The target is an SCP2 sterol-binding domain-containing protein from a Chloroflexota bacterium.

Target sequence: MAPHRSQAHHKNKENPMPEAKEVFSEIENRIKSKPEKAAGLNATYQFDLTGESWTLKIADGAATVSPGAAQSPNTTLIASTDDWMNIATGKLNPVQAFMQQKLKVKGDMGLAMKLQGLLQ

Starting nanobody, numbered sequentially along the chain: QVQLQESGGGLVQAGGSLRLSCAASGNFYRINGDGWYRQAPGKEREFVAGILEDGSTVYADSVKGRFTISRDNAKNTVYLQMNSLKPEDTAVYYCAVQDSPRDPGELGKWYWGQGTQVTVSS

This is the structural model for those sequences.
Amino acid sequence: MAPHRSQAHHKNKENPMPEAKEVFSEIENRIKSKPEKAAGLNATYQFDLTGESWTLKIADGAATVSPGAAQSPNTTLIASTDDWMNIATGKLNPVQAFMQQKLKVKGDMGLAMKLQGLLQ
Amino acid sequence: QVQLQESGGGLVQAGGSLRLSCAASGNFYRINGDGWYRQAPGKEREFVAGILEDGSTVYADSVKGRFTISRDNAKNTVYLQMNSLKPEDTAVYYCAVQDSPRDPGELGKWYWGQGTQVTVSS
Repeated sequence: MAPHRSQAHHKNKENPMPEAKEVFSEIENRIKSKPEKAAGLNATYQFDLTGESWTLKIADGAATVSPGAAQSPNTTLIASTDDWMNIATGKLNPVQAFMQQKLKVKGDMGLAMKLQGLLQ
Repeated sequence: QVQLQESGGGLVQAGGSLRLSCAASGNFYRINGDGWYRQAPGKEREFVAGILEDGSTVYADSVKGRFTISRDNAKNTVYLQMNSLKPEDTAVYYCAVQDSPRDPGELGKWYWGQGTQVTVSS
């Protein structure tokens, strides 16, 4: 009788959830790749996640991402890290997240909607 | 403060239609968005449909293609047209709105209606 060893490595490392820094780096790259969409926009976005914050500064077609809180953000987007990753990877519609209060916005709502348009 | 008045609920046969209305009144600064939510007995309240200030809309998967949200800005009224109703749509329907904060350092405040019953019989 041969023993059956269960080696169920159901955790698939080929599809890990990205880390927050990788998501924000991709956002930075997307904005830089279409600078005409960000022309004339000067805004600082703060993202408050679970236990961490991130800053995205957009200055007339240039985008810079950094860890940590901004000194004077124009708008702050607040979500748990899990909800943010679902939004950023397309699993959760950001408007639906807002309507479900999974994504909260302080400050300028128009700037939040404009950021969504830049990332299409 | 903002006050919300839902109307248009009732009893309807499966396959039928209802139109819900939610009129907003009171002292508000700027509505960021309006939404419809529902709560069936023994279940948590769930999102149904939303419309933002810019007119963009979003729907829960369970109602896509059957429900339509719209807004009449002149009347400060949001509507939910519900077609092809199913018994599973039976719930108390709530509207909610978020008013922009006058203080930009604060979150917008959500206001809720008292709800209107929709009952879909088979």

All structures and outcomes here come from computational prediction, and none has been measured in a laboratory.

In the first round, Gly105Ser/Leu107Tyr in the binder's CDR3 loop leaves predicted binding about the same. Tyr107 keeps leucine's contacts with Lys104 and Lys106 on a target strand and also reaches target Ile78, while Ser105, like glycine, only grazes Lys106. The extra aromatic surface brings no evident gain, so the starting design remains the template, the running best on which swaps are made.

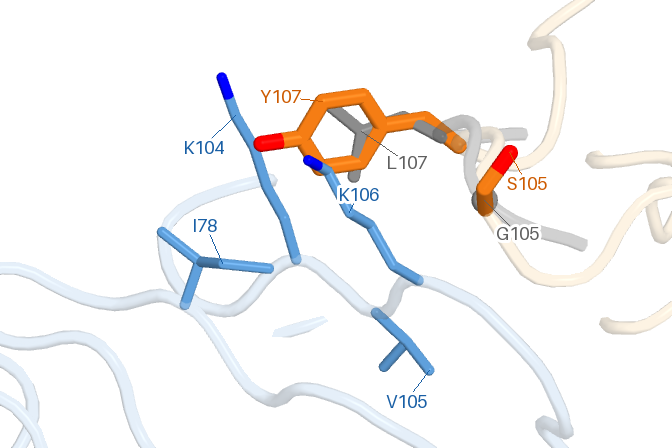
Leu107Tyr and Gly105Ser beside target Ile78, Lys104, Val105 and Lys106, with old side chains gray, new ones orange and target residues blue. These views use one predicted model apiece and draw its polar contacts as dashes; a bond that most other predictions lack is treated as absent in the text.

Gly50Asp/Leu52Asp, in CDR2, ranks far worse. In the template, Leu52 rests against target Val95 and Phe98, and Gly50 lies just within reach of target Met99. The variant cannot be placed reliably on the target. A plausible cause is the cost of stripping water from carboxylates beside this hydrophobic helix.

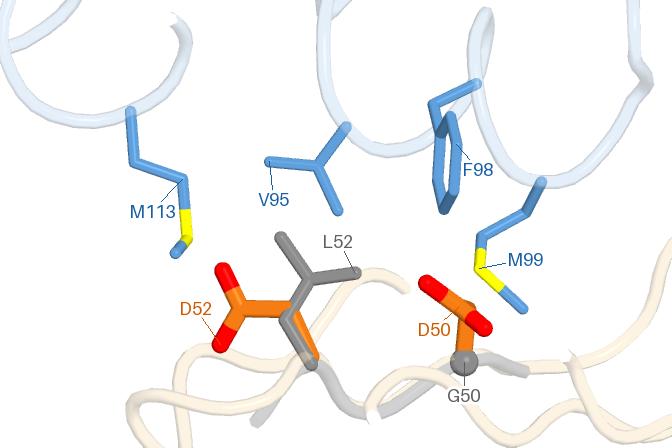
Leu52Asp and Gly50Asp, laid onto the template's pose, near target Val95, Phe98, Met99 and Met113.

With Val58His/Leu107Met, predicted binding is much weaker. Val58 in CDR2 touches target Asn93, Val95 and Gln96, whereas histidine retains only Val95. Met107 preserves the contacts with both target lysines and adds Ile78. The lost packing points to position 58, although neither swap is tested alone.

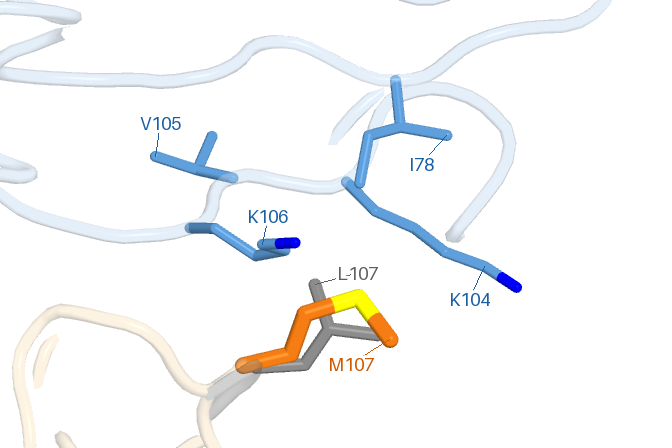
Leu107Met beside target Ile78, Lys104, Val105 and Lys106.

Round four, Val58Ile/Pro104Tyr, is predicted to be harmful. Isoleucine meets the same target residues as valine. In CDR3, Tyr104 keeps proline's backbone hydrogen bond to target Gly107 and additionally leans against that residue. The contacts do not explain the decline.

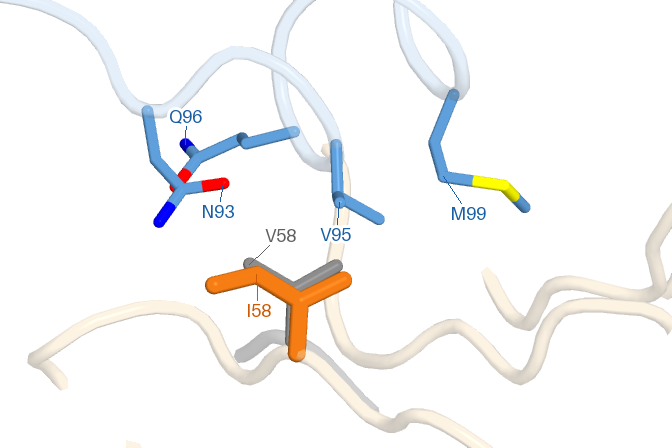
Val58Ile among target Asn93, Val95, Gln96 and Met99.

Under Gly50Asp/Asp54Ser, the modelled interface deteriorates sharply, leaving no dependable binding orientation. Serine shortens a CDR2 side chain that lay against target Met113, and Asp50 again puts charge where glycine skimmed target Met99. Its recurrence with a different partner casts suspicion on Asp50.

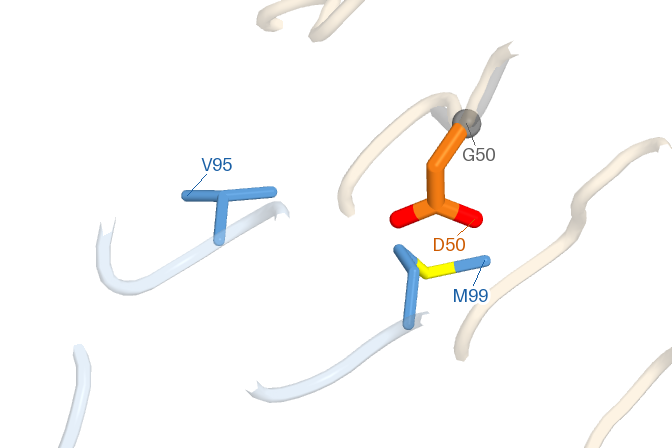
Gly50Asp, superimposed on the template's pose, with target Val95 and Met99.

At the same positions, Gly50Arg/Asp54Trp also ranks far worse. The placement is too uncertain to say whether tryptophan inherits the contact with target Met113. Since both charges at binder position 50 accompany large losses, the site may need a small, neutral residue, though the partner swaps could contribute.

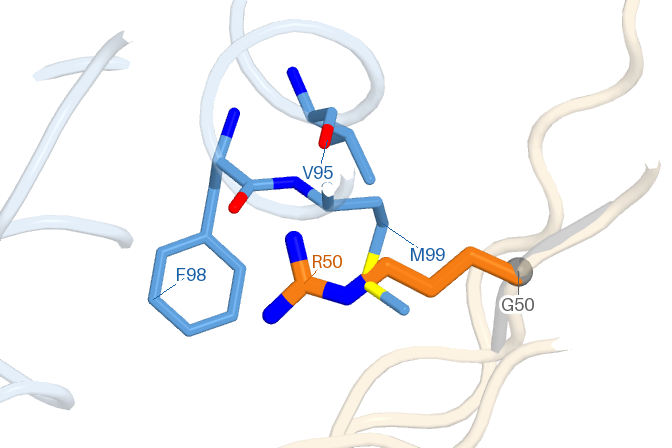
Gly50Arg, laid onto the template's pose, with target Val95, Phe98 and Met99.

Round seven brings Asp34Leu/Gly35Thr to CDR1, and predicted binding is far weaker. Both original residues only brush target Met99, yet the variant has no trustworthy docked position. They lead into a strand of the nanobody, so the swaps may disturb its local shape or crowd the methionine.

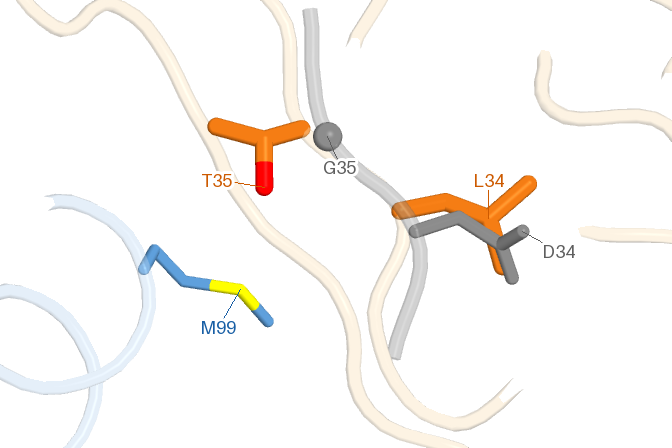
Gly35Thr and Asp34Leu next to target Met99.

Leu52Arg/Asp54Asn is predicted to be very harmful, and the arrangement of the complex becomes uncertain. Asparagine roughly preserves the shape of the aspartate beside target Met113, but arginine replaces the leucine covering target Val95 and Phe98. Together with round two, this suggests that charge at position 52 suits that nonpolar surface poorly.

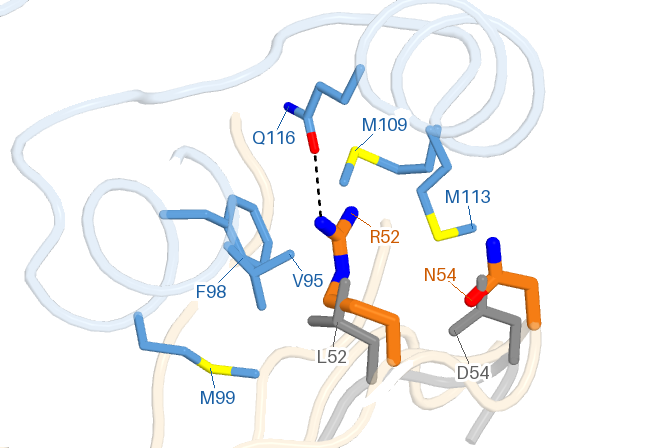
Leu52Arg and Asp54Asn with target Val95, Phe98, Met99, Met109, Met113 and Gln116.

With Glu53Tyr in CDR2, the modelled interface improves. Glutamate scarcely reaches target Met113, whereas tyrosine lies against both Met109 and Met113 and hydrogen-bonds to the backbone of target Gly110. The gain probably reflects tyrosine's dual character: its ring suits flexible, nonpolar methionines, and its hydroxyl can pair with an exposed peptide group. This variant becomes the template.

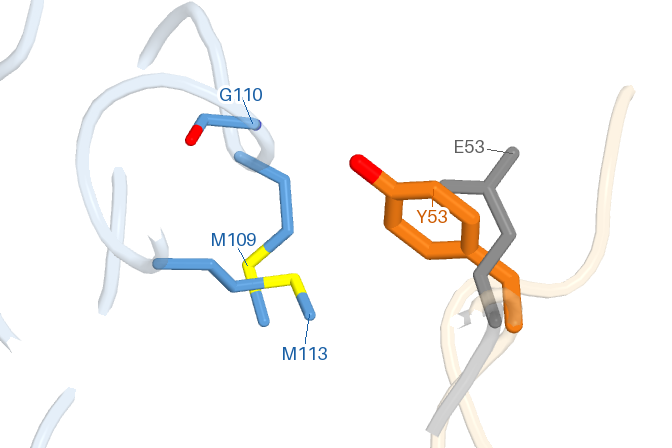
Glu53Tyr beside target Met109, Gly110 and Met113.

In round ten, Asn32Asp/Val58Glu ranks worse than the new template. Asp32 in CDR1 keeps asparagine's contact with target Met109. Glu58 still meets target Asn93 and Val95, gaining a hydrogen bond to the former, but loses Gln96. That bond may not repay the lost packing and the cost of placing acids near hydrophobic side chains.

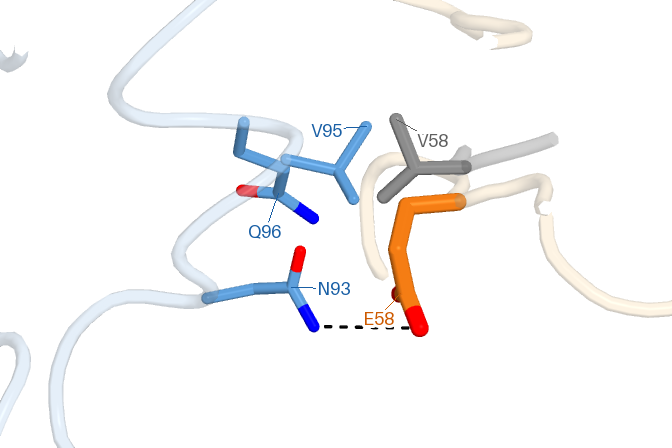
Val58Glu with target Asn93, Val95 and Gln96.

The CDR2 pair Ile51Val/Tyr59Phe is predicted to be harmless, but offers no gain and is not kept. Before and after, position 51 makes only glancing contact with target Met99, as does position 59 with target Gln96. The deleted methyl and hydroxyl groups apparently contribute little.

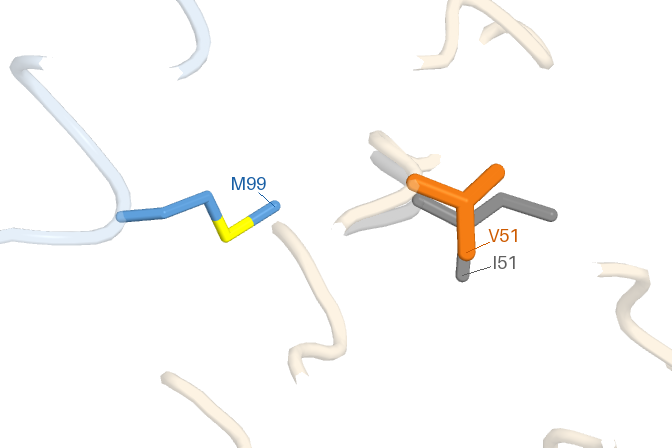
Ile51Val near target Met99.

Gly108Tyr, in CDR3, makes predicted binding weaker. Glycine has no persistent partner, while tyrosine settles against target Val105 and Met109 and hydrogen-bonds to the backbone of target Gly107. Elsewhere, however, binder Tyr37 and Leu52 lose their packing against target Met99, and binder Asp54 parts from Met113. In this template, accommodating the ring seems to cost more than it returns.

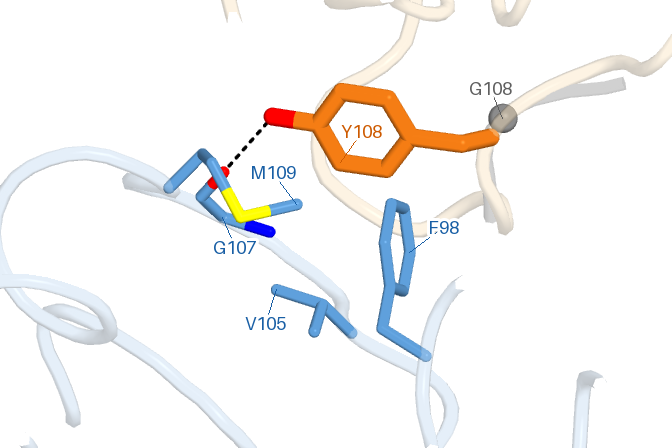
Gly108Tyr among target Phe98, Val105, Gly107 and Met109.

Round thirteen introduces Gly35Asn in CDR1, and the modelled interface deteriorates. Where glycine now makes no consistent contact, asparagine touches target Met99 and hydrogen-bonds to its backbone. Meanwhile, binder Tyr37 stops packing against Met99, and binder Tyr53 loses target Met113. The new side chain may compete with Tyr37 for space, which would also fit the result with threonine here.

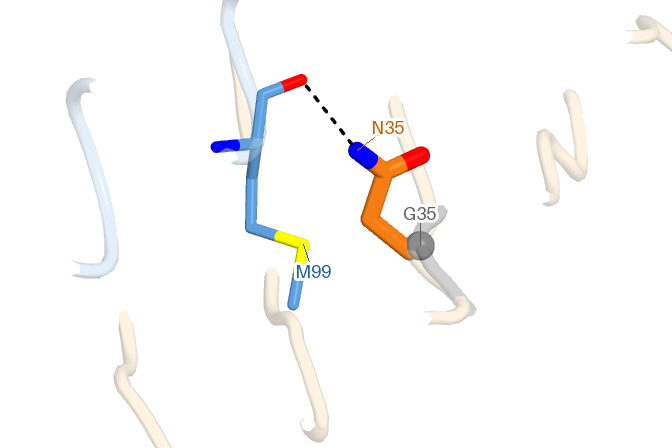
Gly35Asn next to target Met99.

Gly33Arg/Leu107Ile ranks far worse and yields no reliable model of the complex. In the template, Gly33 of CDR1 grazes target Met99, and Leu107 lies across target Lys104 and Lys106. Isoleucine preserves leucine's size and hydrophobicity, so the bulky, charged arginine is the likelier cause, though the pair does not separate them.

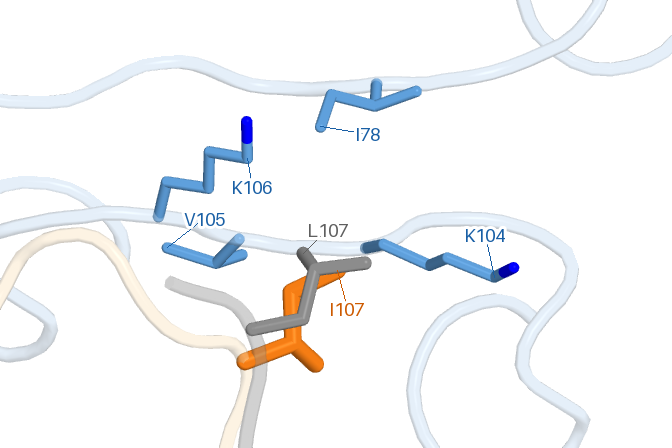
Leu107Ile with target Ile78, Lys104, Val105 and Lys106.

After Gln98Asn/Leu107Val, which shortens two CDR3 side chains, predicted binding is stronger. Asn98 still touches target Phe98, and Val107 keeps target Lys106 while releasing Lys104. A backbone hydrogen bond appears between binder Gly108 and target Val105, suggesting that the trimmed loop sits better along the target strand. This comes despite binder Tyr53 and Asp54 losing their packing against target Met113, and binder Val58 losing Asn93. Neither swap can be credited alone, and both enter the template.

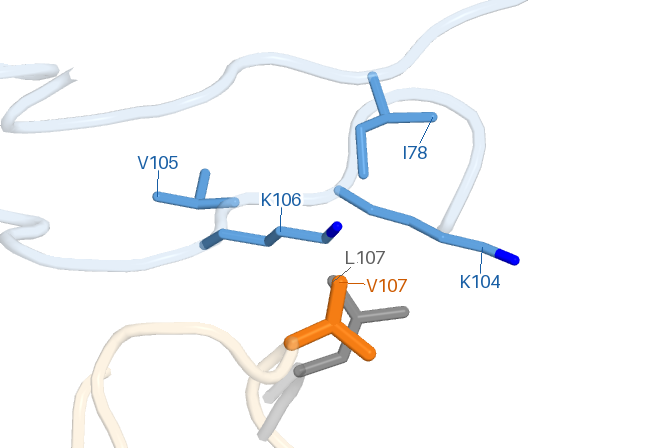
Leu107Val beside target Ile78, Lys104, Val105 and Lys106.

In round sixteen, Glu106Trp/Trp110Ser in CDR3 is predicted to be severely harmful, and the binder docks differently. Trp110 spans target Phe98, Met99 and Gln101, whereas serine hardly reaches Phe98. Position 106 exchanges faint contacts with target Val105, Lys106 and Gly107 for packing against Met113. The broad ring at 110 probably anchors the original orientation in a way that a tryptophan elsewhere cannot.

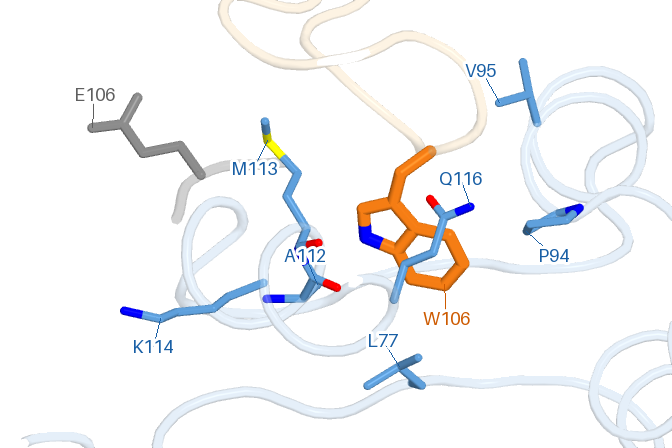
Glu106Trp, with the old binder laid onto the new pose, near target Leu77, Pro94, Val95, Ala112, Met113, Lys114 and Gln116.

Gly33Ala/Gly108Tyr is predicted to be helpful and is carried forward. Tyr108 retains glycine's backbone bond to target Val105, rests against Val105 and Met109, and hydrogen-bonds to the backbone of target Gly107. Position 33, without a stable contact in the preceding template, now lightly touches target Phe98 and Met99. Binder Tyr37 gains a hydrogen bond to target Gln101, binder Trp112 packs against that glutamine, and binder Val107 reaches target Lys104, while binder Leu52 loses its packing with target Phe98, Met99 and Met113.

The same tyrosine ranks worse in round twelve. The strand pairing acquired since then may position it better, or Ala33 may make the difference; these variants cannot distinguish the two.

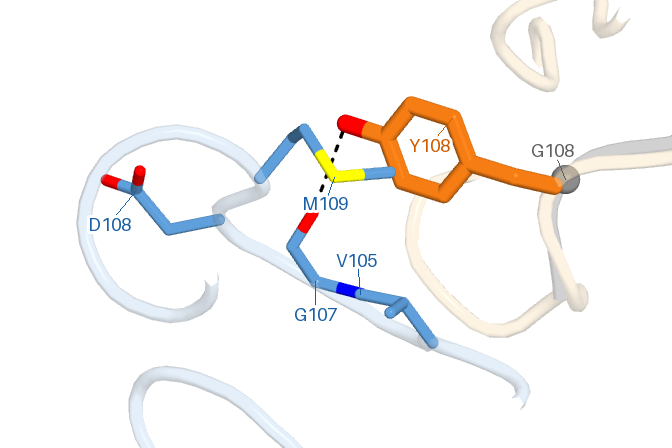
Gly108Tyr with target Val105, Gly107, Asp108 and Met109.

Tyr53Ser/Ser56Thr, in CDR2, leaves the ranking essentially unchanged, and the template stands. By now Tyr53 only skims target Met109, Gly110 and Met113, and serine has no lasting contact. Position 56 stays disengaged, and binder Phe47 loses target Gln96 at no apparent cost. Tyr53 seems to have become dispensable as the interface shifted toward CDR3.

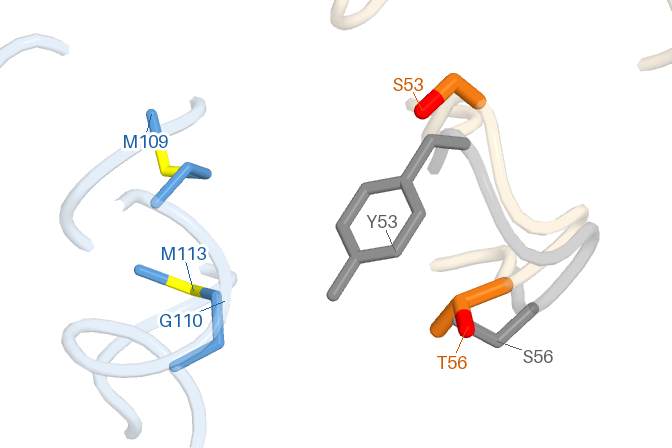
Tyr53Ser and Ser56Thr near target Met109, Gly110 and Met113.

The best design overall comes from round seventeen and carries Gly33Ala/Glu53Tyr/Gln98Asn/Leu107Val/Gly108Tyr. It ranks far better than the starting nanobody, and its interface is predicted with confidence.

Final sequence: QVQLQESGGGLVQAGGSLRLSCAASGNFYRINADGWYRQAPGKEREFVAGILYDGSTVYADSVKGRFTISRDNAKNTVYLQMNSLKPEDTAVYYCAVNDSPRDPGEVYKWYWGQGTQVTVSS

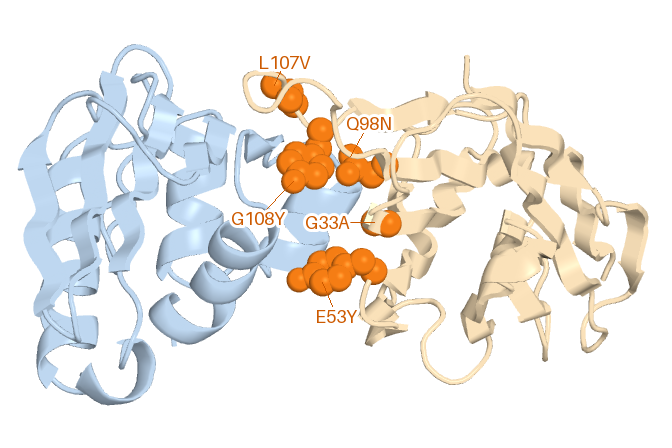
The whole final complex, with the target pale blue, the binder pale orange and side chains that differ from the start as orange spheres.

The predictions favor a binder that surrounds the target's stretch from Gln96 to Gln101 with aromatic side chains. Binder Trp110 covers target Phe98, Met99 and Gln101. From the framework, Tyr37 packs against Met99 and hydrogen-bonds to its backbone and to Gln101, Phe47 meets target Gln96, Met99 and Gln100, and Trp112 flanks Gln101. They also favor pairing the CDR3 backbone with target Val105, as seen with compact binder residues Asn98 and Val107. In that setting, and alongside Ala33, binder Tyr108 bridges target Val105 and Met109, which binder Asn32 also touches. Tyrosine at binder position 53 is favored while it can reach the target's methionines, but appears optional in the final arrangement.

Near target Met99, the preferred designs keep binder positions 33, 35 and 50 small, with alanine or glycine at the first and glycine at the others. They also retain nonpolar Leu52 and Val58. Although much of the evidence comes from paired swaps, the predictions argue against placing charge beside the hydrophobic helix, shrinking binder Trp110, or adding bulk that displaces binder Tyr37 from target Met99.